# Mutating a minibinder against a CFEM domain-containing protein

The target, a CFEM domain-containing protein: MKLTTLLAVTLATLAASQTINDVPKCAIPCLDDAIKSKTSCDVKDYKCVCKKENFRKVQGAATACVVQKCGSDVALQQVLPATRKLCAAQ

The starting binder, 88 residues long: QKEEYRKAHREMLRIMREMIEKADDEDDKDFLKFLYNKLEKNPEGFDESGFKLMMELFEEESEDEEMMKLMKKFHKAYMEMMRALKNQ

Predicted starting complex, target first:
Amino acid sequence: MKLTTLLAVTLATLAASQTINDVPKCAIPCLDDAIKSKTSCDVKDYKCVCKKENFRKVQGAATACVVQKCGSDVALQQVLPATRKLCAAQ
Amino acid sequence: QKEEYRKAHREMLRIMREMIEKADDEDDKDFLKFLYNKLEKNPEGFDESGFKLMMELFEEESEDEEMMKLMKKFHKAYMEMMRALKNQ
């Protein structure tokens, strides 16, 4: 029972980590800066960031940076879906 | 042919200026200005993915019916521009 419980916790942590890894690396500095400037959330506190009011501010602030760093195709086809998936997992 | 393209491009720029003026959030204004500058500089190199991204973000966030109407007008003008490009 203790070993099974530890494995379940570990798997949940890995799943959350894999979801952020779906976000293209070029977008990460843009998102981190937006989180710092527009919210009171810790940069890695995705439950806080993904609250509707916070995420709206982050998304608004980060978009131009993401388009510049990743290009519009990556922003539309990879960054947007990955961030939506990340927040849906919260 | 090229006149239809230029008319559609001018209409797109006009609509985007109106969207910029009506946007409530400075970050939204900045993103729209960024897209406007790209469209103005290179009418033949239109950033289709950038405008699709704009539409996705604003449609999801906005309850402003006036802004949504402007976005639909913009998309219609974009389709006219794309048709004009294909006919060249």

The site lay on the target's helices. Binder helix 2 covered target G60, A61, T63, A64 and V67, while helix 3 reached target A75, L76 and L80. Target K38 and R84 offered positive charges to the binder's acidic residues.

All structures and binding outcomes here are predictions, with no experimental measurements behind them. Mutations were always in the binder, and each mutant was compared with the parent sequence, the best design up to that point.

## F34P, L53F, E56D and E61D

With F34P, L53F, E56D and E61D, predicted affinity fell sharply. The mutant could not be placed reliably on the target. Binder F34 had rested on target V67 and Q68, L53 on target A75, L76 and L80, and E56 had paired with target R84; E61 was peripheral. Proline may have disrupted helix 2, phenylalanine crowded the hydrophobic patch, or the shorter D56 fallen short of its partner.

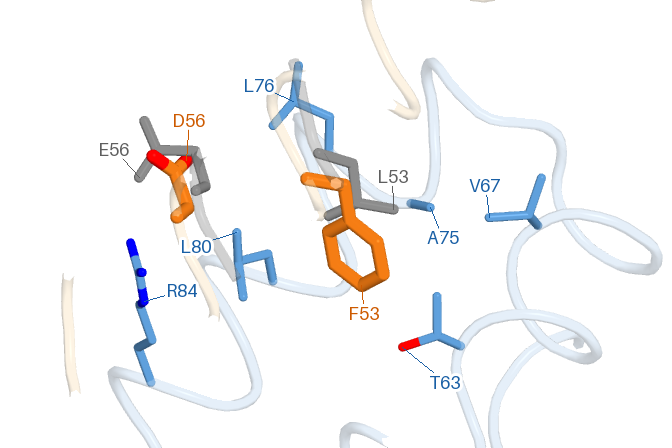
L53F and E56D near target A75, L76, L80 and R84, with old side chains gray, new ones orange and target residues blue. These views use one predicted model apiece and draw its polar contacts as dashes; some don't hold up in repeat predictions, and the text doesn't count them.

## D27H and D47N

It seemed that D27H and D47N left predicted affinity much lower. No dependable bound structure emerged. Binder D27 had formed a salt bridge with target K38, and loop residue D47 a hydrogen bond with target S72. Asparagine can still hydrogen-bond, but histidine cannot supply a negative charge, making the salt bridge a plausible casualty.

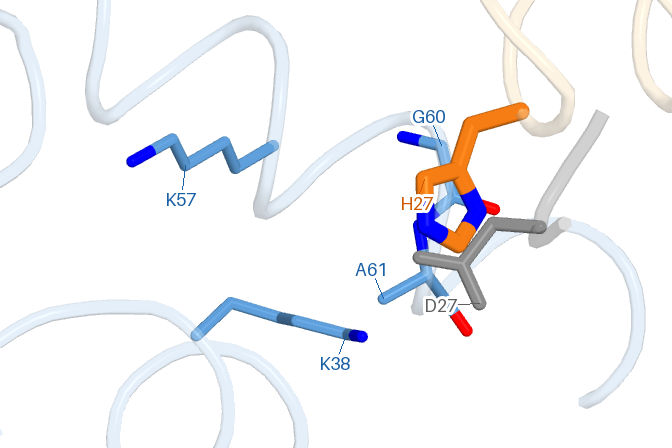
D27H beside target K38, K57, G60 and A61.

## L57F and E60R

For L57F and E60R, the computed verdict was strongly unfavorable. The binding geometry became uncertain. In helix 3, L57 had lain against target Q59 and T63, and E60 had paired with target R84. Arginine facing arginine suggested repulsion, though the bulky phenylalanine could also have contributed.

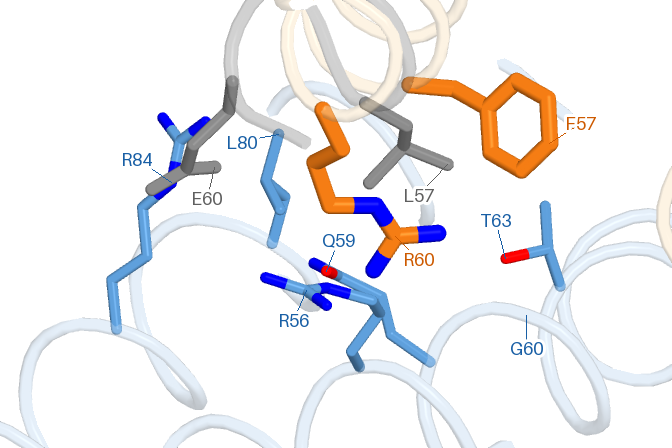
E60R and L57F overlaid on the parent's pose, near target Q59, T63 and R84.

## F31L, F34Y, L53D and E56K

This mutant, carrying F31L, F34Y, L53D and E56K, was predicted to be strongly destabilizing for binding. It found no convincing pose. L53D put a charge where leucine had met hydrophobic surface, and E56K reversed the charge facing target R84. Both phenylalanines that had covered the target from T63 to Q68 also changed, so the causes could not be separated.

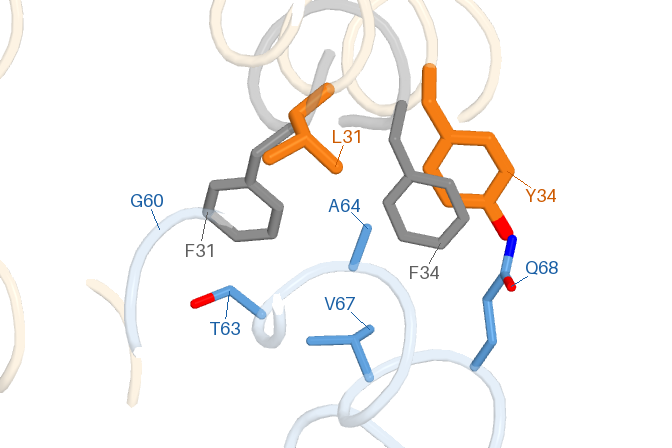
F31L and F34Y overlaid on the parent's pose, near target T63, A64, V67 and Q68.

## S49K and K52N

Given S49K and K52N, expected affinity dropped steeply. The complex could not be modelled with confidence. Binder S49 had sat against target S72 and D73, hydrogen-bonding to the latter, and K52 had leaned on target L76. Lysine may have been too large for position 49 despite the nearby acid, while asparagine lacks lysine's long hydrocarbon stem.

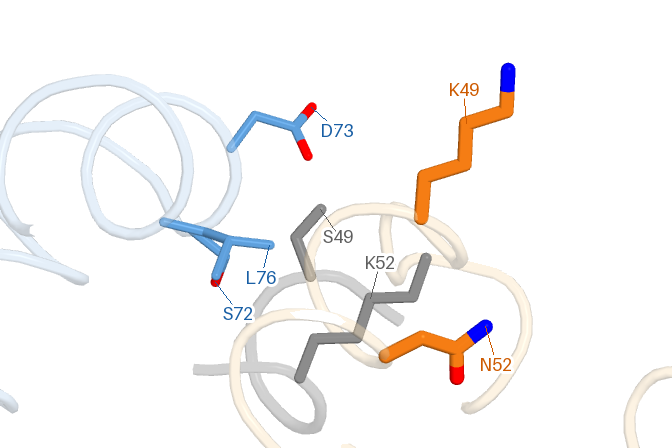
S49K and K52N overlaid on the parent's pose, near target S72, D73 and L76.

## F31Y and K38Y

F31Y and K38Y appeared to leave modelled affinity far lower. The mutant's placement was unreliable. Binder F31 had covered target T63 and A64, whereas binder K38 had only grazed target S72. A tyrosine hydroxyl might have been hard to accommodate at position 31, but the new ring at 38 was not ruled out.

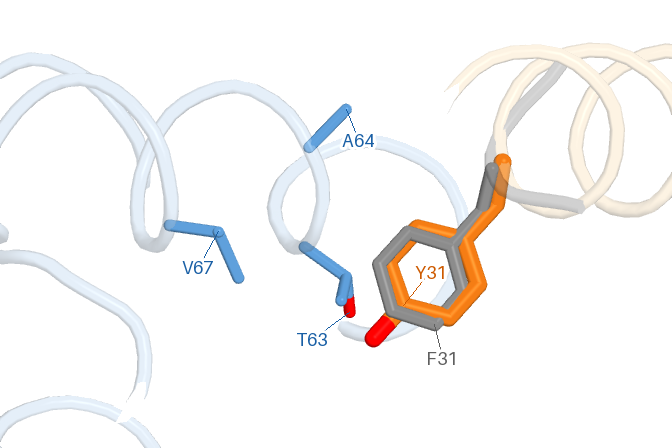
F31Y overlaid on the parent's pose, near target T63, A64 and V67.

## F34L, G50A, L57I and E61Q

Looking at F34L, G50A, L57I and E61Q, the predicted verdict was favorable. Where E61 had only brushed the target, Q61 packed against target R56 and hydrogen-bonded to target Q59. L34 gave up its predecessor's contacts, but binder F31 extended onto target V67. I57 stayed against target Q59, and A50, like the glycine, scarcely reached target S72.

The amide contacts may have helped, as may alanine's greater helix propensity. These mutations, inseparable here, together formed the new parent sequence.

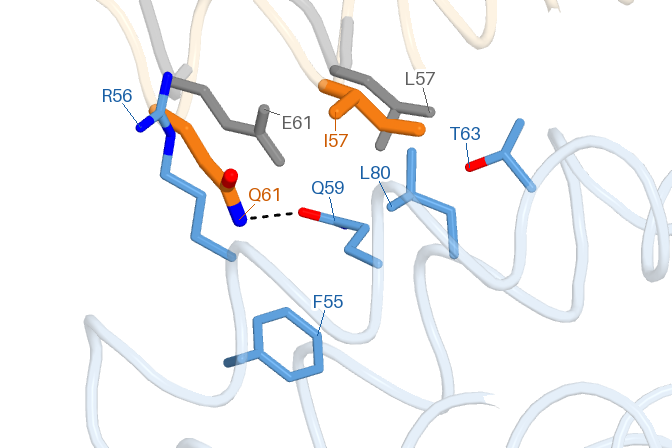
L57I and E61Q near target R56, Q59 and T63.

## D28L and S49A

The pair D28L and S49A was computed to stabilize binding. In helix 2, L28 settled onto target G60, which the aspartate had hardly reached. Glycine leaves an exposed surface that a nonpolar side chain can cover. A49 still fitted against target S72 and D73 without serine's hydrogen bond, suggesting that small size mattered more than the hydroxyl. Both mutations were carried forward.

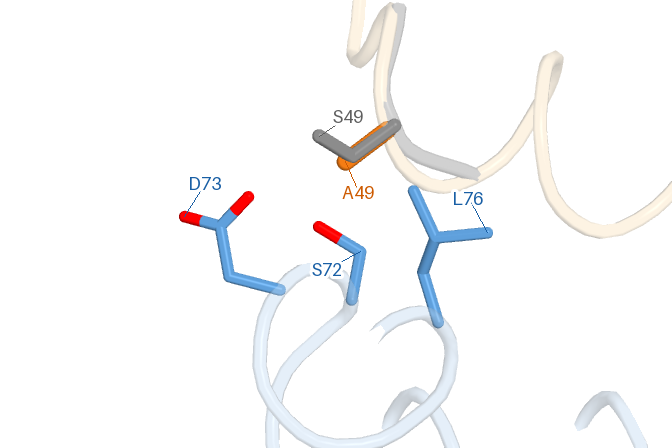
S49A beside target S72, D73 and L76.

## E18K and F58M

With E18K and F58M, predicted affinity decreased. Neither position, in helices 1 and 3 respectively, touched the target consistently before or after. Binder Q61 even gained a hydrogen bond to the backbone of target R56, so the contacts did not explain the decline.

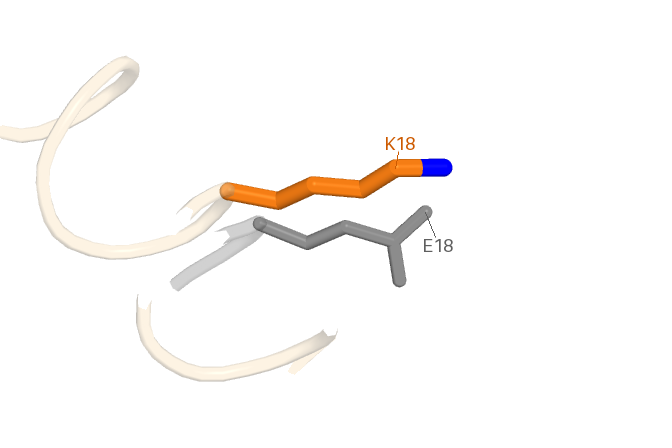
E18K, with no target residue close enough to draw.

## K22R and L35E

It seemed that K22R and L35E left computed affinity much lower. Neither position held a lasting target contact, yet binder L28 lost target G60, and F31 lost target T63 and V67. A charge at 35 may have disturbed the packing that positioned helix 2.

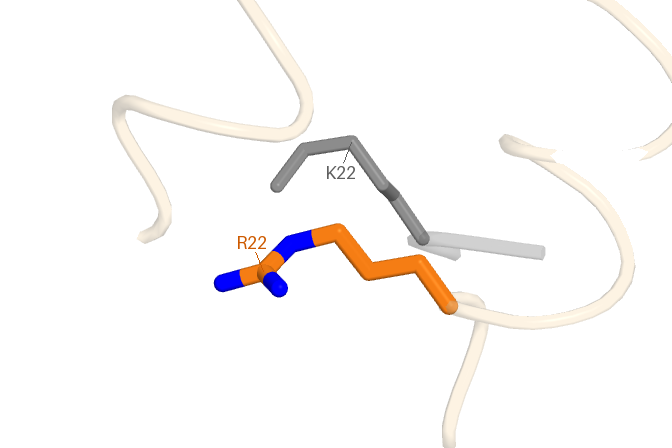
K22R, with no target residue close enough to draw.

## L35E and E63D

For L35E and E63D, the modelled verdict was strongly unfavorable. Both positions remained off the interface. L35E had now accompanied a large decline alongside different conservative mutations, which pointed to a structural role for the leucine, although it was never changed alone.

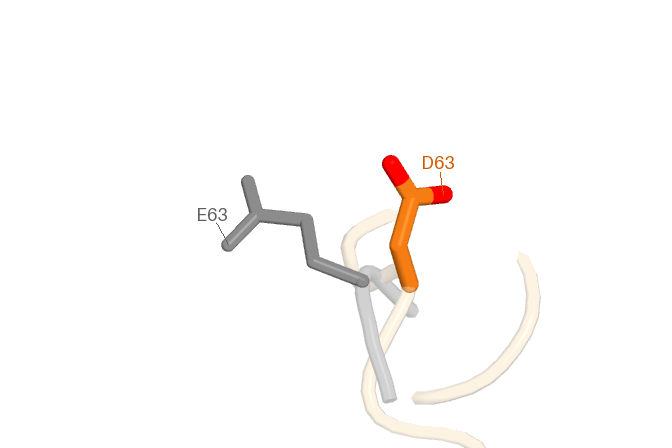
E63D, with no target residue close enough to draw.

## D25A and L53I

The combination of D25A and L53I was predicted to destabilize binding greatly. I53 kept target A75 and L76 but lost target L80, and loop residue 25 no longer grazed target G60. Binder L28 also lost target G60, and A49 lost target D73. Isoleucine branches closer to the backbone than leucine, so shape may have mattered as well as hydrophobicity.

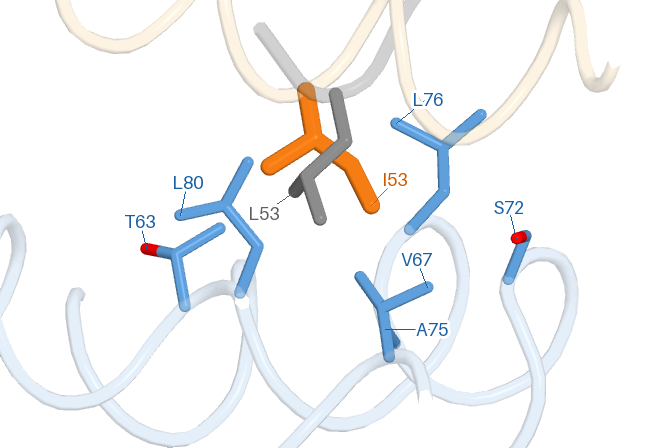
L53I near target A75, L76 and L80.

## E56T and I57Q

Given E56T and I57Q, expected affinity went down. T56 still touched target L80 but could not maintain the salt bridge to target R84. I57 had packed on target Q59 and T63; Q57 kept the former and hydrogen-bonded to the latter. Binder L28 and K52 lost target G60 and L76, respectively. The new hydrogen bond apparently did not repay these losses.

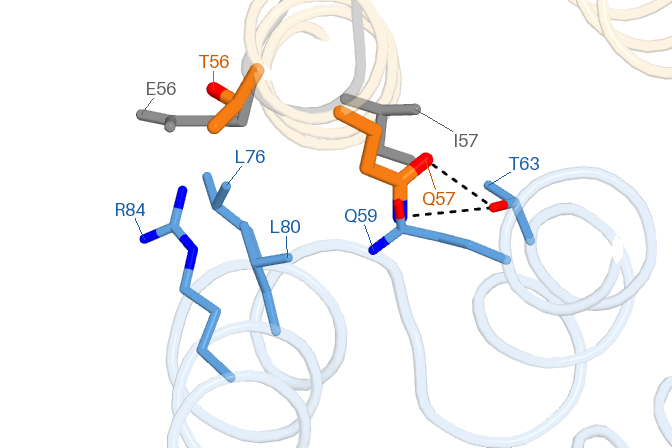
I57Q and E56T near target Q59, T63, L80 and R84.

## L53E and E56S

L53E and E56S appeared to leave predicted affinity far lower. No trustworthy pose remained. Glutamate brought charge to the hydrophobic patch of target A75, L76 and L80, while serine removed a partner of target R84. Either could have accounted for the result.

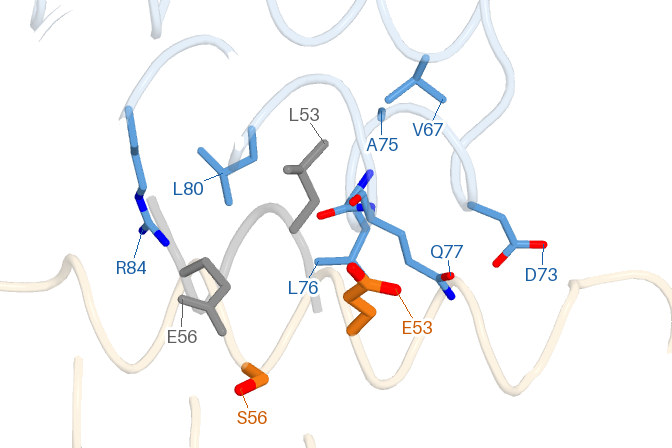
L53E and E56S overlaid on the parent's pose, near target A75, L76, L80 and R84.

## K2S and K38R

Looking at K2S and K38R, the computed verdict was favorable. Neither binder position, near the N-terminus or in helix 2, made persistent target contact before or after. Binder Q61 gained a hydrogen bond to the backbone of target R56, but that bond had also appeared with E18K and F58M, so it was no sufficient explanation. Both mutations joined the parent sequence.

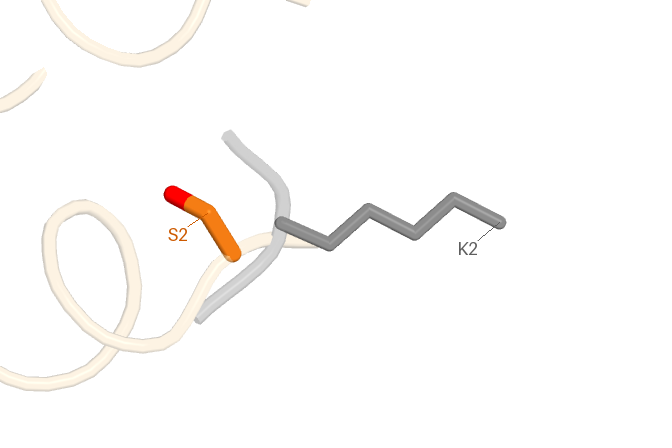
K2S, with no target residue close enough to draw.

## H9Q and D30K

The mutant with H9Q and D30K was predicted to be strongly destabilizing for binding. Both positions stayed off the interface. Binder L53 gained target T63, but D27 lost target A61 and L28 lost target G60. The charge reversal in helix 2 may have shifted these neighbors indirectly.

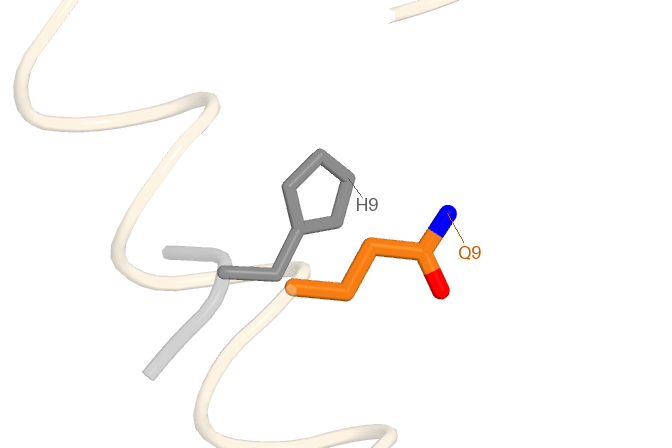
H9Q, with no target residue close enough to draw.

## The final design

The best design overall: QSEEYRKAHREMLRIMREMIEKADDEDLKDFLKLLYNRLEKNPEGFDEAAFKLMMEIFEEQSEDEEMMKLMKKFHKAYMEMMRALKNQ

It carried K2S, D28L, F34L, K38R, S49A, G50A, L57I and E61Q. Its interface was modelled with confidence, and its predicted binding was far better than the starting binder's.

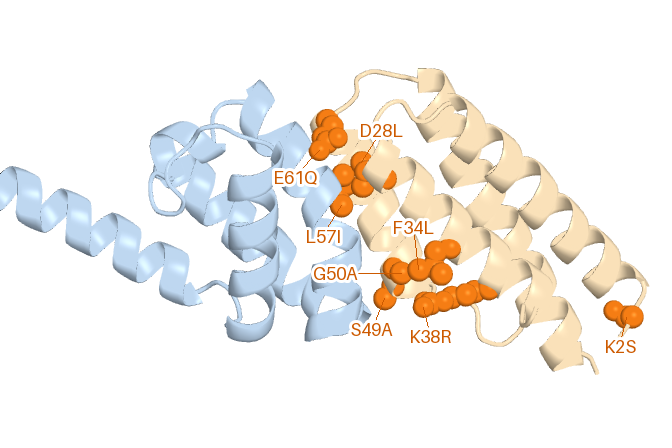
The final complex, with the target pale blue, the binder pale orange and side chains that differ from the start as orange spheres.

## What this target wants

Because mutations came in groups, individual preferences remained inferences. The predictions favored a nonpolar center: binder L28 on target G60, F31 across target T63, A64 and V67, L53 on target A75, L76 and L80, and I57 against target Q59 and T63. They also favored a small residue at binder position 49 and lysine at 52, lying on target L76.

Around that center, the favored design kept acids at binder 27 for target K38, at 47 for target S72, and at 56 and 60 for target R84. Glutamine at binder 61 engaged target R56 and Q59.

The predictions argued against positive charges facing target R84, shortening binder E56, replacing L53, proline in helix 2, and putting a charge at binder 35, even though that position lay off the interface.